The target chain ends in a threonine, and that last residue is exposed beside a glutamate-bearing helix end, so a binder can reach both the tip of the chain and the turn next to it. The target is guanine deaminase from a Chloroflexota bacterium, an enzyme that converts guanine to xanthine. The binder is a small helical protein of 80 residues. Structures and outcomes alike are computed here; none has been measured.

Target sequence: MAHEDFMREAIKEGRTALESGNRPFACVLIKDGQVVARSYNRVVEDQDPTSHAELNIVRSFCSENRITDLSDYAMYTDAEPCAMCSSAIAWANLSMVAFGADRNDGPFDYPRQVDLSCEEVIRRSGRQVKVVPHILREECAALFKEFSQT
Starting binder sequence: QRRRRRDGETDEERRERQREFVKAWRKFAREYFEENGLDPEDWIEQSERFYGQLVREGIDFSPEALREAERRFIEYLENQ

Modelled complex:
């Protein structure tokens, strides 16, 4: 499957989040060309400021499968991971993270982001996580624009 | 977690009911802030906080629940 196909799965999950009253940040986890997990931001639903899609998928998938290393997995997320989630990605040792909209594309930002890019956090971690930016950037940004206007 | 479906309701019907609730809720909160001269930057945060509380209470997303939620939200805002 192409990068775009996996990112559309993340966008679909973000649509579900928006429709349920949550913020439309969402991601999918891929192994061997297949979606093996999906997650969306639950900050609103859980009343938890750290309940981000990326952190949630790492925590739940690893605990459910009793593993701590995701080097065989790739993540596709509709927005650039914040510094918290980028650290979780690095700690989990994912092979790759691809994101759609970046921190400057105007996603509605609750809470305020730590001023460190995903790429910078990954680079400082020393891990070999490949960072692939701007997959379906405009589609991802449009979802966040819809969220901010409705 | 808590199920929010009615007896005999499919999962898709439940999601549609919640979707319609969320659309109406956000529209209500935005318009209330605009119509009453409240801070337009604040309606999202306040509505999200209150909606999260409703979800924790086990709201069923019915039209009746929406009217009650709107009433409670206005009361909450007026008592701040």
């Amino acid at each position: 499957m192409a990068h775009e196909d996996f990112m559309r799965e993340a966008i679909k999950e973000g649509r579900t989040a928006l429709e349920s009253g949550n913020r439309p940040f969402a991601c999918v986890l891929i192994k061997d060309g297949q979606v093996v997990a999906r997650s969306y931001n639950r900050v609103v639903e859980d009343q938890d400021p750290t309940s981000h899609a990326e952190l949630n998928i790492v925590r739940s998938f690893c605990s459910e499968n009793r593993i701590t290393d995701l080097s065989d997995y790739a993540m596709y997320t509709d927005a650039e991971p914040c510094a918290m989630c980028s650290s979780a990605i690095a700690w989990a040792n994912l092979s790759m993270v691809a994101f759609g909209a970046d921190r400057n594309d105007g996603p509605f930002d609750y809470p305020r982001q730590v001023d460190l890019s995903c790429e910078e956090v990954i680079r400082r971690s020393g891990r070999q996580v490949k960072v692939v930016p701007h997959i379906l950037r405009e589609e991802c940004a449009a979802l966040f624009k819809e969220f901010s206007q409705t | 977690q808590r199920r929010r479906r009615r007896d005999g309701e499919t999962d898709e019907e439940r999601r549609e009911r919640q979707r319609e609730f969320v659309k109406a809720w956000r529209k209500f909160a935005r318009e209330y802030f605009e119509e009453n001269g409240l801070d337009p930057e604040d309606w999202i945060e306040q509505s999200e906080r209150f909606y999260g509380q409703l979800v924790r209470e086990g709201i069923d997303f019915s039209p009746e629940a929406l009217r009650e939620a709107e009433r409670r939200f206005i009361e909450y805002l007026e008592n701040q």

That final threonine is T150. Close to it in the site lie F147 and S148, the stretch L18, E19, S20, G21, N22 and R23, and the patch V44, E45 and Q47. The starting binder meets them with two helices. On helix 1, Q18, R19, V22 and R26 face the target; on helix 2, W43, I44, E48 and Y51 do. Each round below tests its edits on the template, the best design so far.

The first round makes the edit W43R on helix 2, and predicted affinity increases. In the starting design, the binder's W43 packs on the target's T150. R43 instead forms a side-chain H-bond to the backbone of T150, while the binder's R26 shifts an H-bond from the backbone of F147 to that of L18. A likely reason is that arginine offers a polar, charged group to the chain end, where tryptophan gives mainly packing. R43 joins the template.

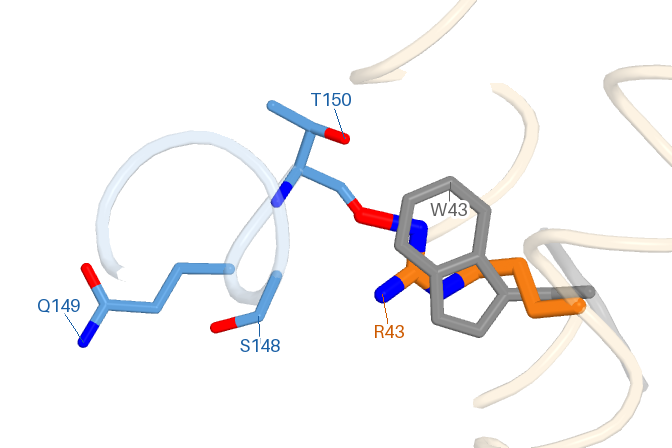
The edit W43R beside target residues S148, Q149 and T150, with the old side chain in gray, the new one in orange and the target in blue. Throughout, dashed lines are the polar contacts of just the one model drawn; a bond that most other predictions lack is treated as absent in the text.

The edit V22K comes next, on helix 1, and predicted affinity falls sharply. V22 packs on the target's S20 and G21. With K22 the model no longer places the binder confidently, so no replacement contacts can be read. The probable problem is a long, charged side chain where a small nonpolar one had packed. The template keeps V22.

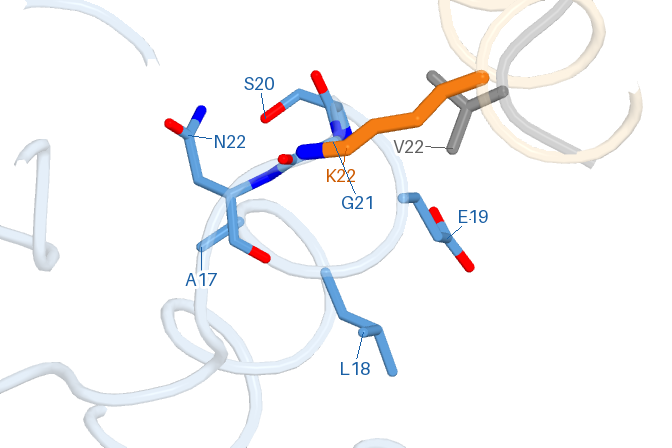
The edit V22K laid onto the earlier design's pose, near target residues A17 to N22.

In the following round the edit is E41D, at the start of helix 2, and predicted binding is reduced. E41 only grazes the target's D109, and D41 makes no steady contact. Both side chains are acidic, and losing a marginal contact with another acid should cost little, so the contacts do not explain the result. E41 stays.

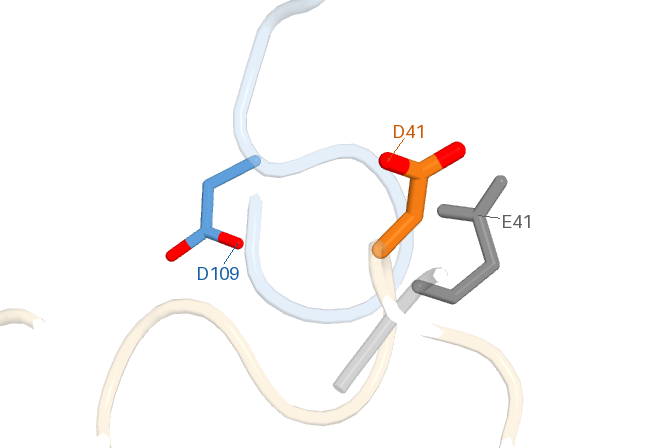
The edit E41D near target residue D109.

Q18K, on helix 1, is the edit now, and the variant is predicted to bind more weakly. Q18 packs on the target's S20 and also forms a side-chain H-bond to its backbone. K18 keeps the packing but not the H-bond. Glutamine's neutral amide seems to suit this spot better than lysine's charged amine. The template is unchanged.

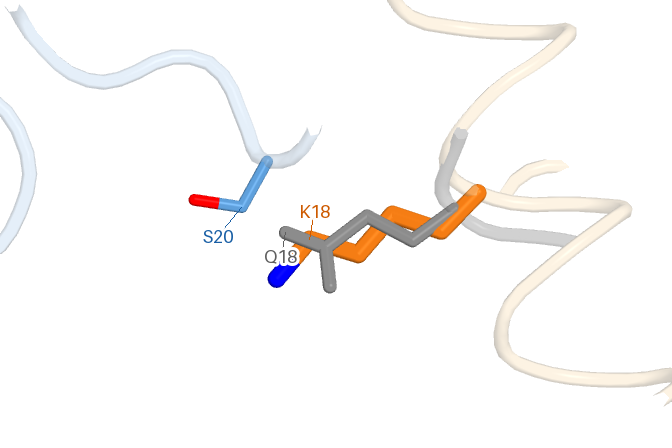
The edit Q18K beside target residue S20.

On helix 2, the edit Y51R is predicted to be strongly harmful. Y51 joins an aromatic ring to a hydroxyl: it packs on the target's G21 and H-bonds through its side chain to the backbone of S20. R51 leaves the complex without a confidently modelled arrangement. Arginine can also form H-bonds, so the loss of the aromatic ring is the likelier cause. Y51 remains.

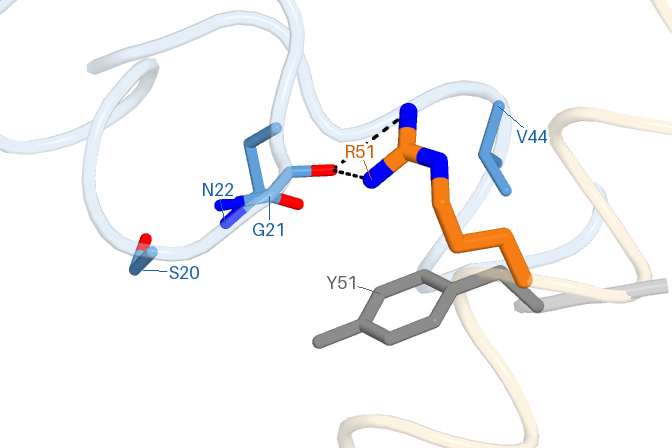
The edit Y51R near target residues S20, G21, N22 and V44.

Further along helix 2, the edit is V55L, and predicted affinity rises. V55 has no steady contact with the target, whereas L55 packs on the target's E45. The larger side chain probably gains reach, letting its nonpolar surface cover part of the glutamate. L55 enters the template, alongside R43.

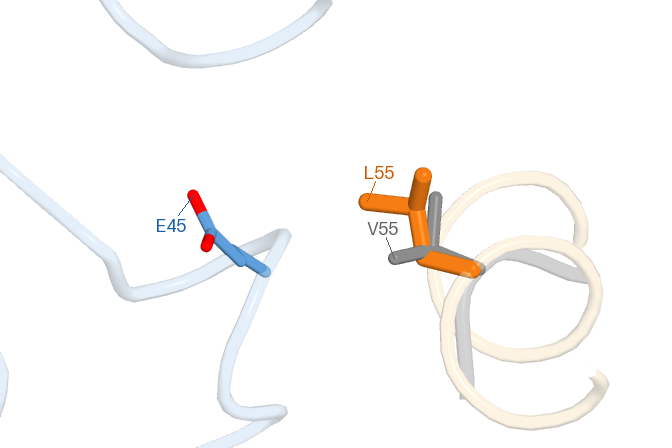
The edit V55L near target residue E45.

Two edits on helix 1 are made together, R19D and V22I, and predicted affinity decreases greatly. R19 packs on the target's E19 and forms a salt bridge with it; V22 packs on S20 and G21. Neither D19 nor I22 has a confidently predicted position. Placing an acid opposite E19 would be expected to repel it, but the pair was not separated, so the share due to V22I is unknown. Both original residues stay.

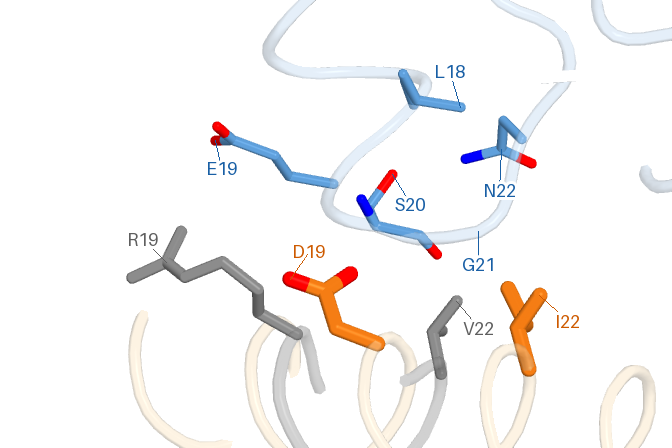
The edits R19D and V22I near target residues L18 to N22.

With the edit R49Q on helix 2, the design is predicted to bind more weakly. R49 has only a slight contact with the target's Q47, and Q49 has the same. Changes appear elsewhere: R43 loses its H-bond to the backbone of T150, while R30 gains one to the backbone of S148. The lost H-bond may contribute, but the edited residue's own contacts do not account for the drop. R49 is retained.

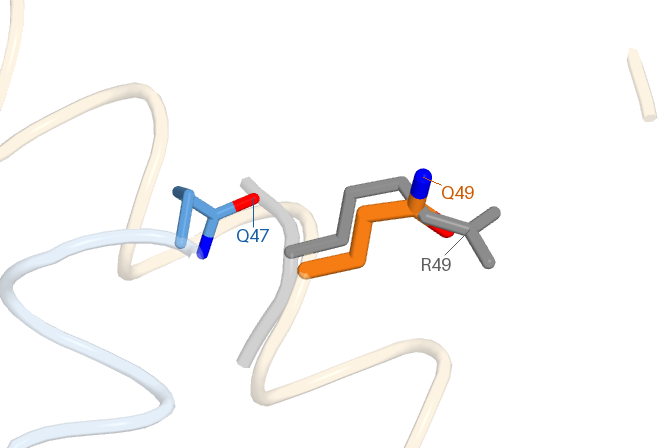
The edit R49Q near target residue Q47.

Then comes E48D, also on helix 2, and predicted binding is reduced. E48 forms a salt bridge with the target's R23 and packs on R23 and V44. D48 retains the salt bridge and the packing on V44, but no longer packs on R23. Aspartate carries the same charge on a shorter side chain, so lost reach is a reasonable explanation. The template keeps E48.

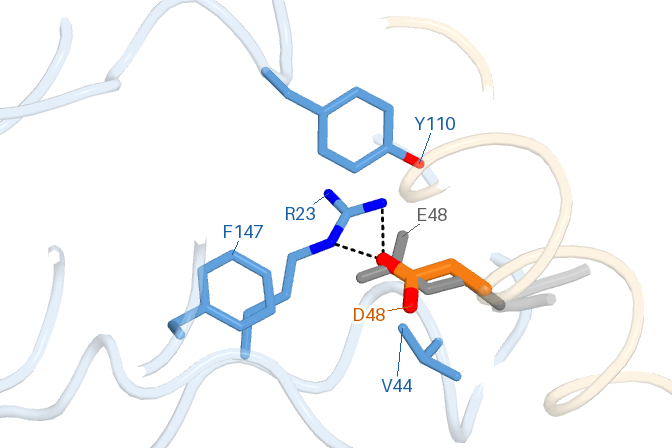
The edit E48D near target residues R23, V44, Y110 and F147.

This round pairs R30Q on helix 1 with R49Y on helix 2, and predicted affinity is essentially unchanged. Residue 30 lies lightly against the target's Q149 and T150 before and after, and residue 49 does the same with Q47. The binder's Q53 gains an H-bond to Q47, without a visible benefit to the prediction. Since the edits were made together, opposing effects could be hidden. Neither is carried forward.

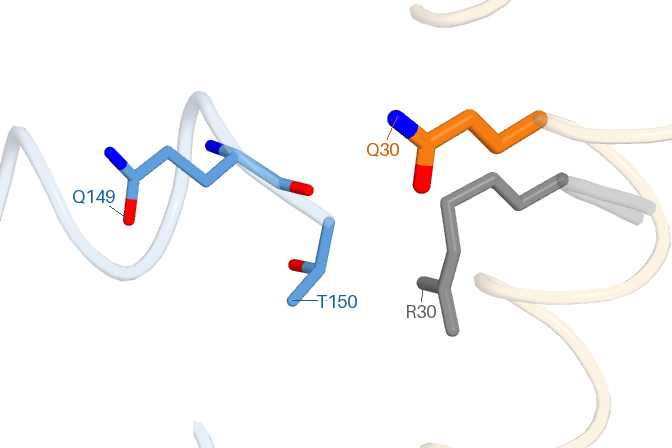
The edit R30Q near target residues Q149 and T150.

Another pair follows on helix 1, V22Q with R26I, and it is predicted to be severely harmful. In the template V22 packs on the target's S20 and G21, while R26 packs on L18 and T150 and H-bonds to the backbone of L18. The variant has no confidently modelled pose. One edit removes a nonpolar side chain and the other a charged, H-bonding one; either loss could matter, and this round cannot divide the blame. The template stands.

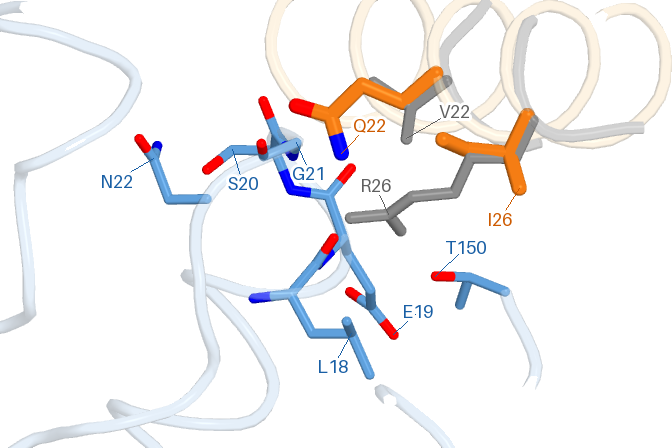
The edits V22Q and R26I laid onto the earlier design's pose, near target residues L18 to N22 and T150.

R26L tests a nonpolar side chain at position 26 by itself, and predicted affinity falls. L26 still packs on the target's T150, but the packing on L18 and the H-bond to its backbone are gone. Leucine's side chain cannot form H-bonds, which plausibly explains the cost. R26 stays in place.

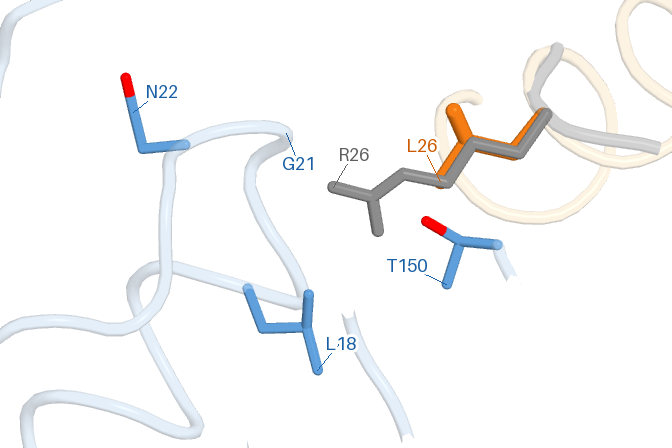
The edit R26L near target residues L18, G21, N22 and T150.

The edit I44E, on helix 2, is predicted to be harmful. In the template I44 packs on the target's F147; E44 makes only slight contact with it. A charged carboxylate is likely a poorer partner for an aromatic ring than isoleucine's nonpolar side chain. I44 is kept.

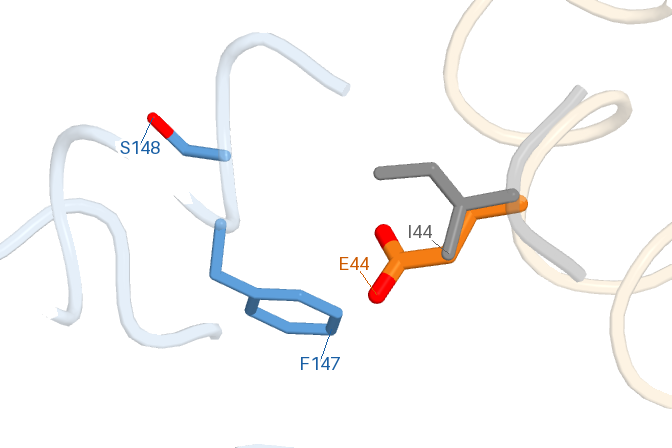
The edit I44E near target residues F147 and S148.

R26K on helix 1 and G52M on helix 2 are tried together, and predicted binding is greatly reduced. R26 makes the L18 and T150 contacts already described, and G52 sits lightly near the target's V44 and Q47. Neither new residue is placed with confidence. Methionine adds bulk where glycine has no side chain, which may crowd the interface, but the effect of R26K cannot be separated from it. The template does not change.

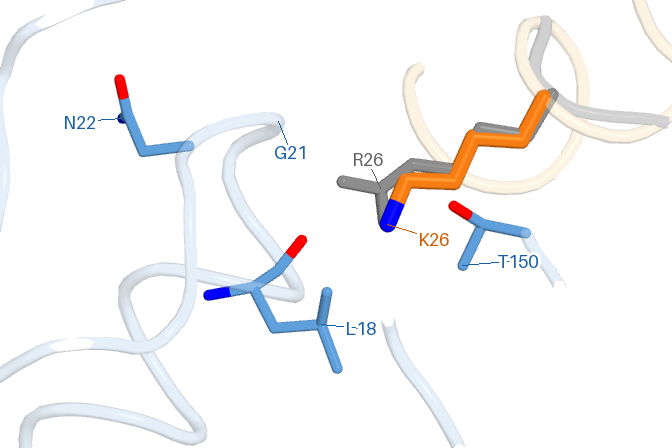
The edit R26K laid onto the earlier design's pose, near target residues L18, G21, N22 and T150.

Here the edits are R19K on helix 1 and F50V on helix 2, and the design is predicted to bind more tightly. K19 keeps both the packing on the target's E19 and the salt bridge with it, as expected when one positive charge replaces another. Residue 50 has no steady target contact in either form. Elsewhere, R30 now packs on T150. The contacts do not show which edit helps, so the gain belongs to the pair. Both enter the template.

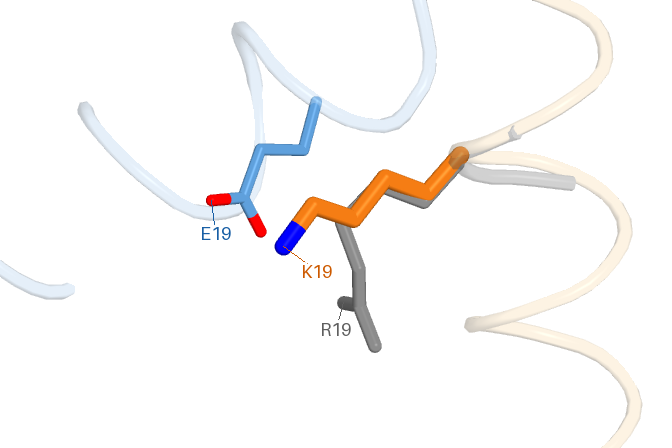
The edit R19K beside target residue E19.

R56K, on helix 2, is the last edit, and it is predicted to be harmless, with affinity about the same. Neither R56 nor K56 has a steady contact with the target, and the positive charge is preserved, so little change is unsurprising. R56 is retained.

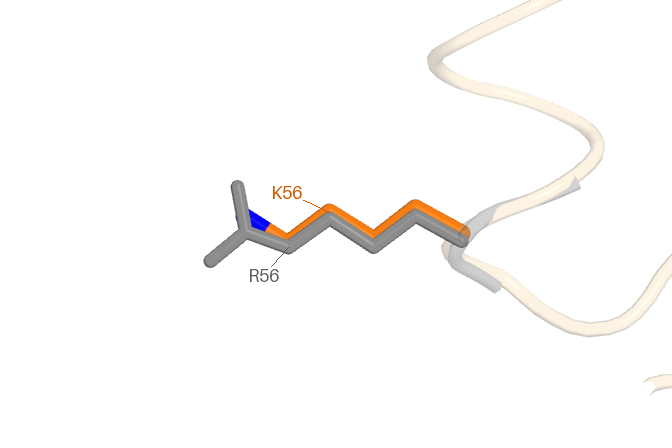
The edit R56K, with no target residue close enough to be drawn.

The best design overall is therefore the template carrying W43R, V55L, R19K and F50V. Its predicted affinity is far higher than that of the starting binder.

Final binder sequence: QRRRRRDGETDEERRERQKEFVKAWRKFAREYFEENGLDPEDRIEQSERVYGQLLREGIDFSPEALREAERRFIEYLENQ

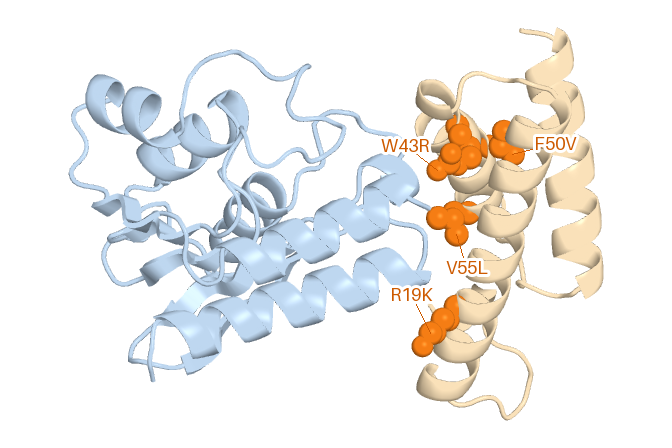
The whole final complex, with the target in pale blue, the binder in pale orange and the side chains that differ from the start as orange spheres.

For this target, the predictions favor a binder that treats S20 and G21 as a close-fitting, partly polar surface. Q18 and Y51 H-bond to the backbone of S20, and both single replacements tried there are predicted to weaken binding. Between them, V22 should stay small and nonpolar: lysine is strongly unfavorable alone, while isoleucine and glutamine failed only in company with other edits. Opposite E19, a positive side chain is favored, either arginine or lysine, and an acid is best avoided.

Near the chain end, arginine at 43 suits the backbone of T150, and arginine at 26 suits that of L18; leucine at 26 loses this H-bond, and lysine there remains unresolved. Position 44 favors a nonpolar side chain against F147, not an acid. R23 calls for an acid with glutamate's reach at 48, and leucine at 55 adds useful cover over the target's E45. At the edge, contacts are a weaker guide: E41D is predicted to hurt without a clear reason, and R49Q hurts although R49Y with R30Q does not.